The target is an antibiotic biosynthesis monooxygenase from Pseudomonadota.

Target sequence: MSGPEILVKCLGKATKGKIKMITLIMRVRIKADQVDVFTGLVTQLATDVYANEPDCLAFEVRQSQEDPTLFVFYECFRNQEAHSAHPDMPYHKAMSEAGWDCVDGEPQIEYLTPLAGAPAAFRGA

Starting nanobody, numbered sequentially rather than by an antibody scheme: EVQLVESGGGQVETGGSLRLSCQASGSDFDPIRLAWFRQRPGKEREFVATIYPHILYITYGSSVKGRFTISRDNAKSTVYLQMNSLKPEDTAVYYCYAEFLDESSWGQGTQVTVSS

In silico complex, binder last:
Amino acid sequence: MSGPEILVKCLGKATKGKIKMITLIMRVRIKADQVDVFTGLVTQLATDVYANEPDCLAFEVRQSQEDPTLFVFYECFRNQEAHSAHPDMPYHKAMSEAGWDCVDGEPQIEYLTPLAGAPAAFRGA
Amino acid sequence: EVQLVESGGGQVETGGSLRLSCQASGSDFDPIRLAWFRQRPGKEREFVATIYPHILYITYGSSVKGRFTISRDNAKSTVYLQMNSLKPEDTAVYYCYAEFLDESSWGQGTQVTVSS
């Protein structure tokens, strides 16, 4: 094999597990009487992430305007190592223990392919 | 590809306990979902337990909740299923499942037999 087919296969292997950004969105529903508690927890988590995880390129928490119990997280990690390390941080473990008491039902996570509009995500590559 | 190998199955009396292990091969163990499924005699494969490691979220099938515990050791690339208060209806082949960003993998299964 020569030319484009070999290049595509090599690029696929080269991006796996080391350099490829990992992007996800998570949707969680919060018990109605726990929204303020959860907001405090995720605000602190985001502060700790930006202070301690330079390879977490985005960690943005949003609340639905139509349904205040619905929260959406947008997260971007520089590579697999950053993604794998995130849940093991002490402040993440603490947040998860308290945060799941606030959550109503199963969270939904979807991993995304970056297509456009993320030039800041390549700064540290 | 990631290979999963289950161990820890065997025979045990009703009320007993077993701990299943599932070890992944390779150095890049960053699953987005880890799970255990089982196939009871004459039945289709059914959900037992899952963990979403990125958010530390765990859920169980209703028939095993309170009796079974899923956990993981990321340093050893291993997921566990602690099975307590076993019943004859827990007799099954137990399968480990791991999902990654670009692939998923099933173990070959380990037999658990619970006698009266």

All structures and binding outcomes described here are computed predictions, not measurements.

Once I32L, L56V and D102I are introduced, the starting nanobody is predicted to become a far weaker binder. Originally, binder I32 rests against target Y111, while L56 in CDR2 lies against target P87, H92, K93 and S96 and makes a backbone hydrogen bond to W100. Binder D102 has no steady partner. The mutant cannot be placed reliably on the target. Altered side-chain shape at the two contact positions may be responsible, but no single mutation can be blamed, and none is kept.

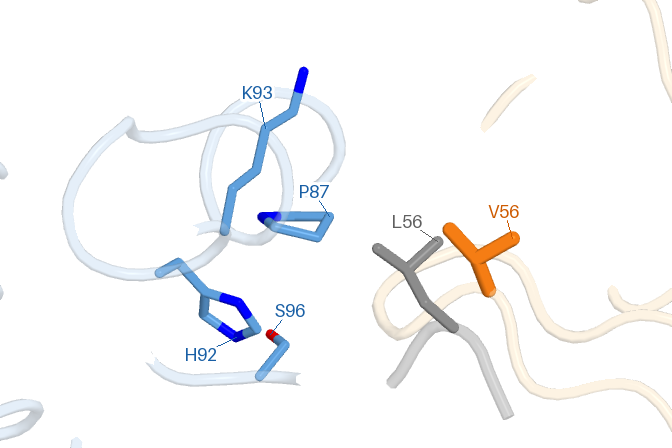
L56V beside target P87, H92, K93 and S96, with the old side chain in gray, the new one in orange and the target's residues in blue. Here and below, any dashes link polar atoms that lie close in one sampled model; some don't hold up in repeat predictions, and the text doesn't count them.

F29L, in CDR1, likely favors complex formation according to the prediction. The phenylalanine only grazes target S84, whereas the leucine settles against target Q80. Neighbouring binder D30 trades its hydrogen bond to target H83 for one to S84 and a backbone bond to Q80, although framework R72 loses its salt bridge to target D88. The smaller side chain may let the loop sit better along this target helix. The mutant becomes the running best.

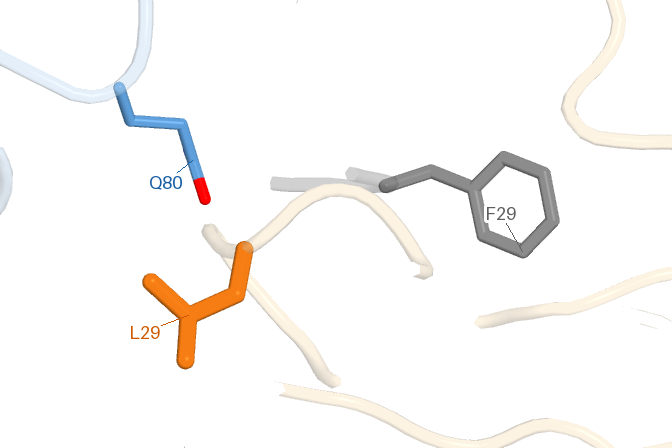
F29L beside target Q80, with the old binder laid onto the new pose.

The binder carrying Y57T is predicted to underperform the running best by a wide margin. The tyrosine spreads across target W100, E106 and P107, and with threonine no dependable binding arrangement emerges. A short, branched side chain probably cannot cover the surface offered by the tryptophan and proline rings. Tyrosine is retained.

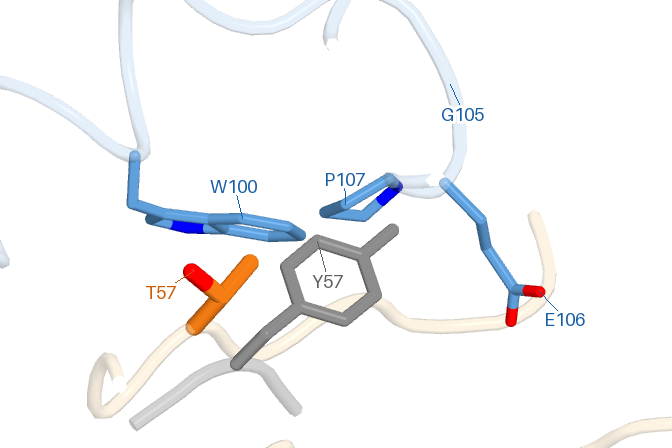
Y57T with target W100, G105, E106 and P107.

Taken together, P53Y, H54A and T59K appear to disfavor modelled binding strongly. In the running best, binder H54 hydrogen-bonds to target E75 and H83 and nestles among F77, H83 and H86. Binder P53 merely brushes target P87, and binder T59 makes no lasting contact. The mutant's position on the target is uncertain. Removing a ring that supplies both packing and polar bonds is the likeliest cause, though H54A is not tested alone. The set is discarded.

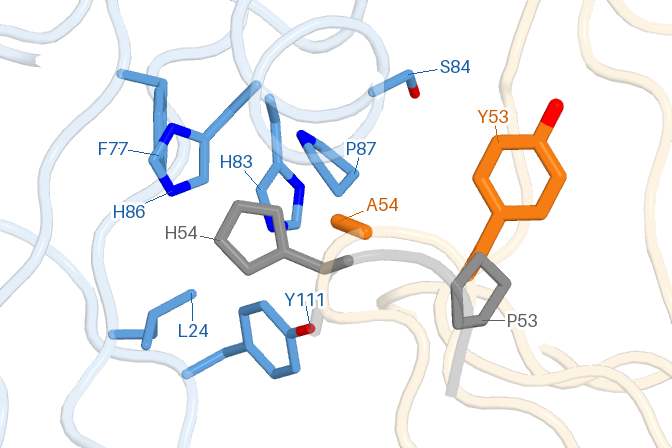
H54A and P53Y among target residues including F77, H83, H86 and P87.

D28Y, I32L and L56P leave the predicted hold on the target far looser than that of the running best. Binder position 28 loses its backbone hydrogen bond to target Q80, while L32 still meets target Y111. The pose shifts, and P56 lies against target S96, G99 and W100, giving up the leucine's contacts with P87, H92 and K93. Proline restricts the backbone and could reshape CDR2, but its effect cannot be separated from the CDR1 changes. All three are dropped.

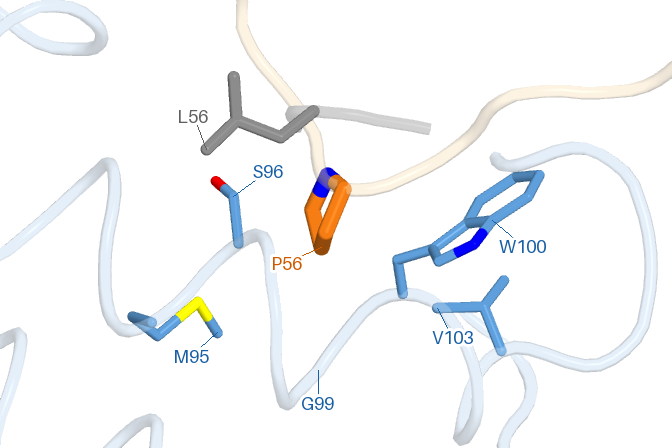
L56P near target S96, G99 and W100, with the old binder laid onto the new pose.

Once D30Y is introduced, the nanobody is expected to bind much more weakly. The aspartate hydrogen-bonds to target S84 and makes a backbone bond to Q80. Tyrosine lies against target Q80, H83 and S84 but makes neither bond, and binder D28 and L29 also lose their contacts with Q80. This polar face of the helix seems better served by a compact hydrogen-bond acceptor than by a bulky ring, and D30 stays.

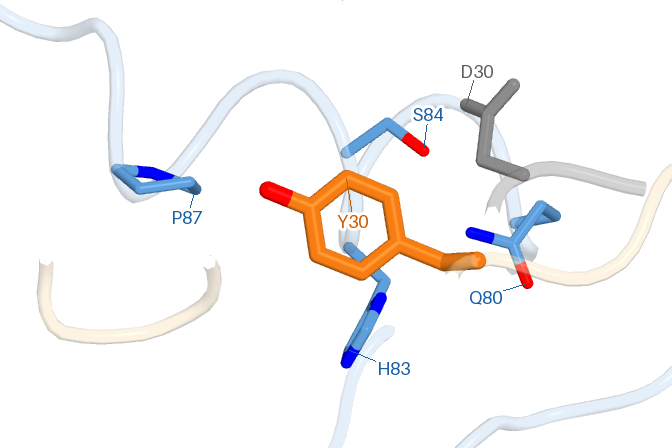
D30Y with target Q80, H83, S84 and P87.

L101Y, in CDR3, likely disfavors formation of the modelled complex. Leucine touches both I22 and Y111 of the target, whereas tyrosine keeps only Y111. Elsewhere, binder D28 and D30 lose their backbone bonds to target Q80, and new contacts, such as binder I32 against target I109, apparently do not compensate. The larger ring may nudge the whole binder out of its earlier fit. Leucine is kept.

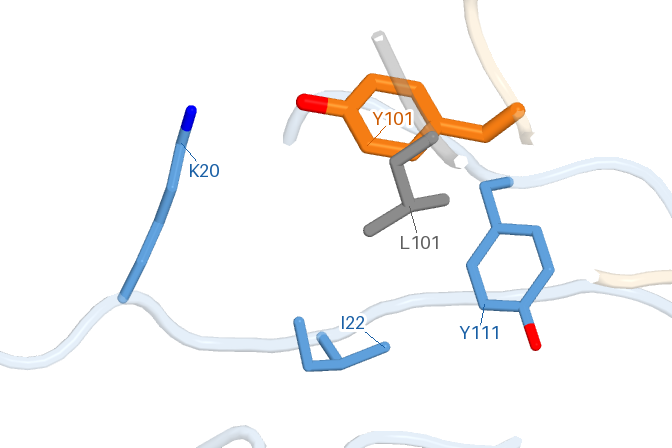
L101Y beside target K20, I22 and Y111.

Carrying Y57D, the binder falls far below the running best in predicted binding. The tyrosine's packing against target W100, E106 and P107 gives way to a complex that cannot be modelled with confidence. Aspartate could be repelled by target E106, but neutral threonine also fares badly, so loss of a broad contact surface is the simpler inference. The running best is unchanged.

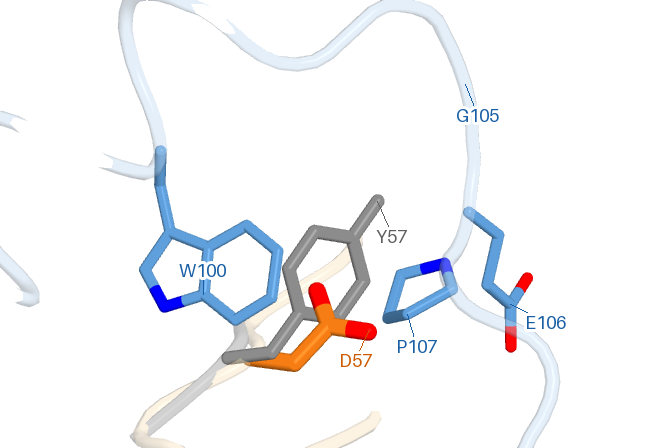
Y57D near target W100, E106 and P107, with the mutant laid onto the earlier design's pose.

As a group, P53W, Y57F and D102E appear to favor computed binding greatly. Binder F57 keeps the tyrosine's contacts with target W100, E106 and P107 and adds V103, suggesting that a ring without the hydroxyl suits this largely nonpolar patch. Binder W53 only skims target S84 and P87, and E102, like the aspartate before it, has no steady partner. Nearby, binder Y52 gains packing against target I109, while H54 gives up target E75 and F77 and engages S84. The gain cannot be assigned to any one mutation, and all three join F29L in the new running best.

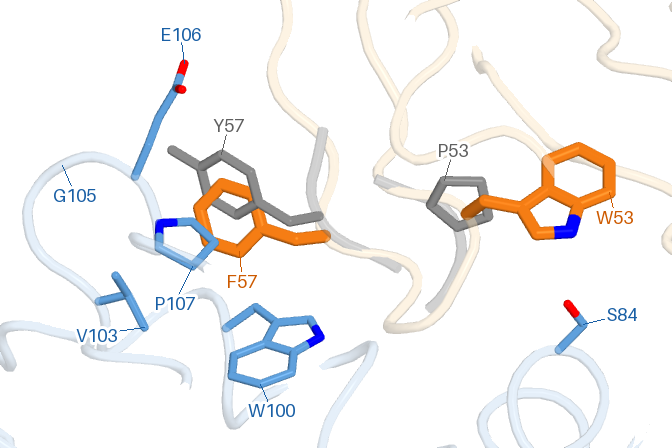
Y57F and P53W with target S84, W100, V103, E106 and P107.

D30Y, L56Q and F57Y leave the modelled grip on the target much looser than in the running best. Binder Y30 lies against target I22, Q80 and Y111 but lacks the aspartate's hydrogen bonds to Q80 and S84. Where L56 rested on target P87, glutamine bonds to that residue's backbone and to target D88, and touches S96. Binder Y57 loses target V103. The earlier result for D30Y alone makes it a plausible contributor, and the new polar bonds do not rescue the set, which is rejected.

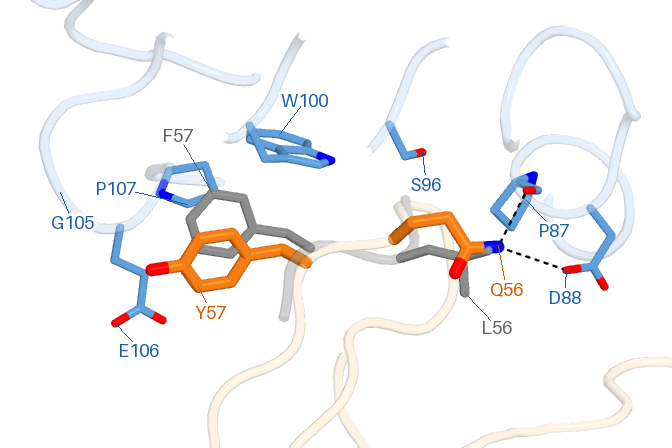
F57Y and L56Q near target P87, D88, S96, W100 and P107.

Once L29Q, F57M and L101V are introduced, the design is predicted to be neither a tighter nor a weaker binder. Binder position 29 is by now only marginally in touch with target Q80, and remains so as glutamine. V101 preserves the contact with target Y111, and M57 keeps target W100, V103 and P107 while losing E106. Long, flexible methionine can apparently stand in for the ring, at least alongside these other mutations. With no clear gain, they are not carried forward.

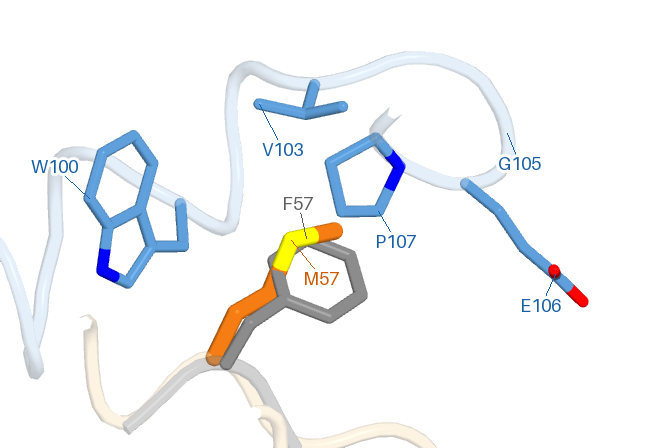
F57M with target W100, V103, E106 and P107.

I32T, Y52K and F57Y likely disfavor complex formation, and the computed loss is large. Threonine retains little of the isoleucine's contact with target Y111. Binder Y52 hydrogen-bonds to target E106 and leans on I109, whereas lysine forms a salt bridge with E106 but leaves I109. Here Y57 keeps all the phenylalanine's partners. Lost nonpolar packing on the target strand may outweigh the new charge pair, although the mutations are not isolated. None is adopted.

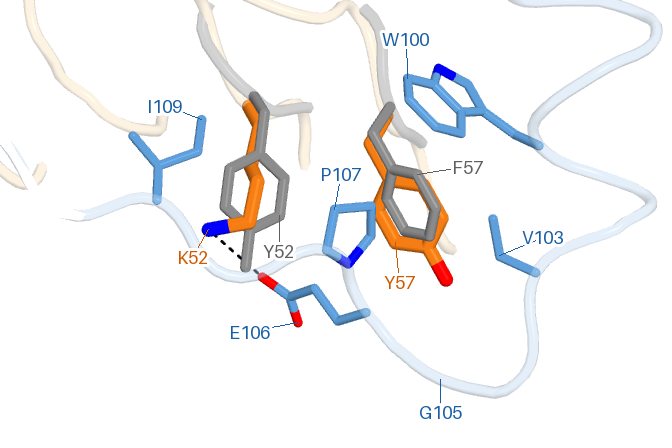
F57Y and Y52K beside target W100, V103, E106, P107 and I109.

The binder bearing F57L greatly underperforms the running best in predicted binding. Phenylalanine spans target W100, V103, E106 and P107, but the leucine mutant finds no reliable placement. Hydrophobicity alone therefore seems insufficient. Branched leucine may lack both the flat face of a ring and the reach of methionine, and F57 is kept.

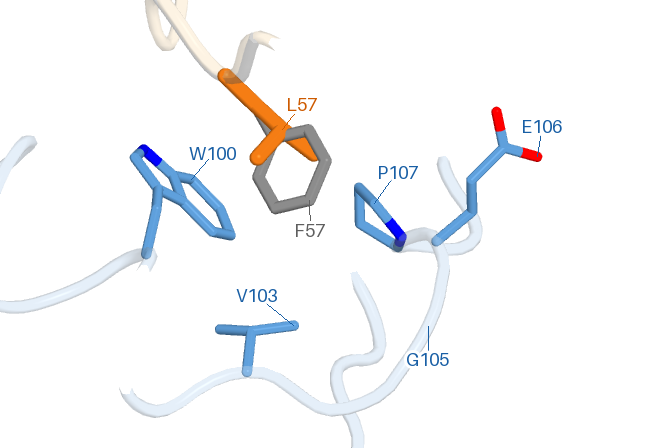
F57L near target W100, V103, E106 and P107.

Taken on its own, F57A appears to disfavor modelled binding severely. Alanine removes the ring that covers target W100, V103, E106 and P107, and the resulting complex is too uncertain for its contacts to be read. A methyl group presumably cannot reach across this patch, in keeping with the other short side chains tried here. The running best stands.

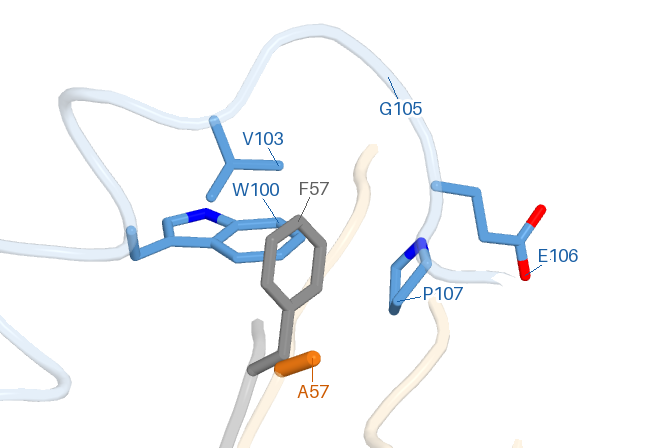
F57A beside target W100, V103, E106 and P107.

D28T, L29H and T59Y leave the predicted hold on the target looser than that of the running best. Binder T28 preserves the backbone bond to target Q80, which H29 brushes just as leucine does, and Y59 loses the threonine's faint contact with target E106. Binder H54 loses its hydrogen bond to target S84, while Y52 gains packing against target E106. These small changes do not clearly explain the decline, and the mutant is set aside.

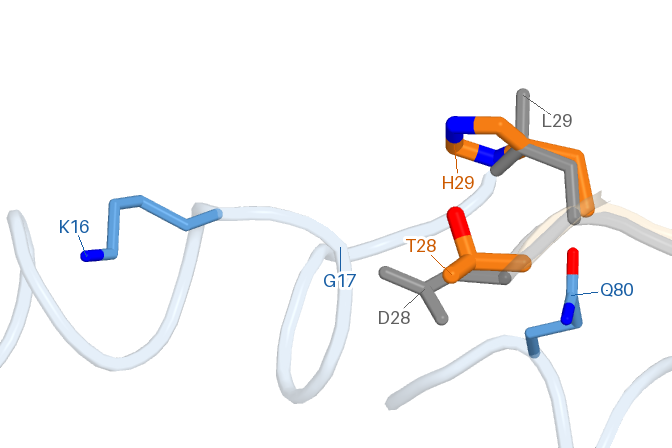
D28T and L29H with target K16, G17 and Q80.

Once R33I is introduced, the nanobody is expected to bind about as tightly as before. The CDR1 arginine only grazes target E106, and isoleucine makes no persistent contact. Despite their opposite charges, the arginine and glutamate probably contribute little as a pair. The mutation is not retained.

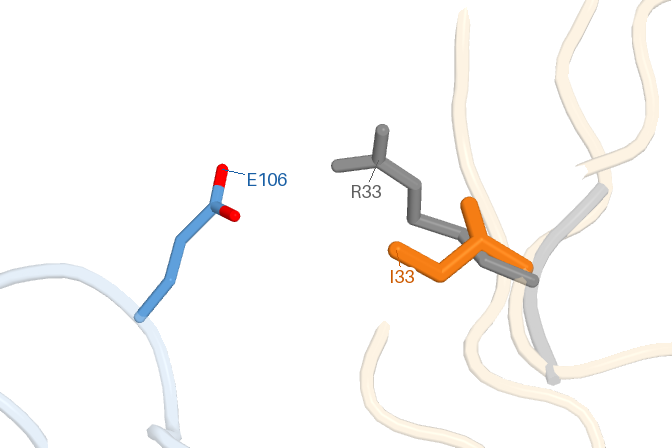
R33I beside target E106.

The best design overall carries F29L, P53W, Y57F and D102E. It is predicted to bind far better than the starting nanobody, and its interface is modelled with confidence.

Final sequence: EVQLVESGGGQVETGGSLRLSCQASGSDLDPIRLAWFRQRPGKEREFVATIYWHILFITYGSSVKGRFTISRDNAKSTVYLQMNSLKPEDTAVYYCYAEFLEESSWGQGTQVTVSS

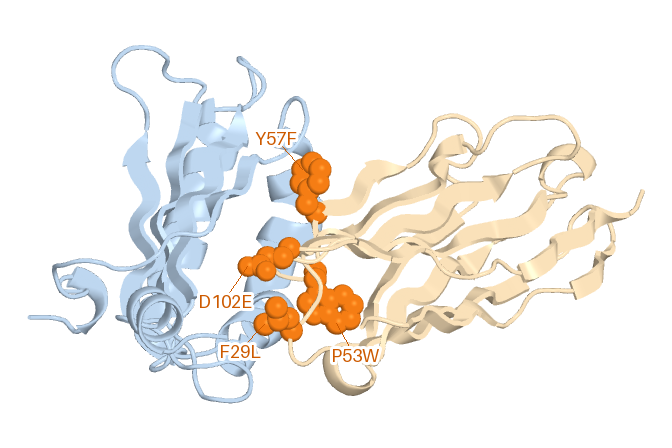
The whole final complex, with the target in pale blue, the binder in pale orange and the side chains that differ from the start as orange spheres.

Against this target, the predictions favor a binder whose CDR2 covers the patch formed by target W100, V103 and P107. Binder position 57 calls for a broad or long, largely nonpolar side chain. Phenylalanine appears in the best design, tyrosine is workable and methionine is tolerated in combination, whereas leucine, alanine, threonine and aspartate are each strongly disfavored. Beside it, binder I55, which is never varied, lies against target M26, W100 and P107. Binder Y52 and H54 combine ring packing with hydrogen bonds, to target E106 and S84 respectively, and L56 rests on target P87, although support for keeping these three comes only from combined mutations.

On the helix bearing target Q80 and S84, the predictions favor a compact, hydrogen-bonding aspartate at binder position 30 and leucine over phenylalanine at 29, with framework R72 and N74 also meeting target S84 and R72 pairing with target D88. Against target Y111 they favor moderately sized aliphatic side chains, as in binder I32 and L101. They argue against tyrosine at binder position 30 or 101, and against assuming that a new hydrogen bond or salt bridge will repay contacts lost elsewhere.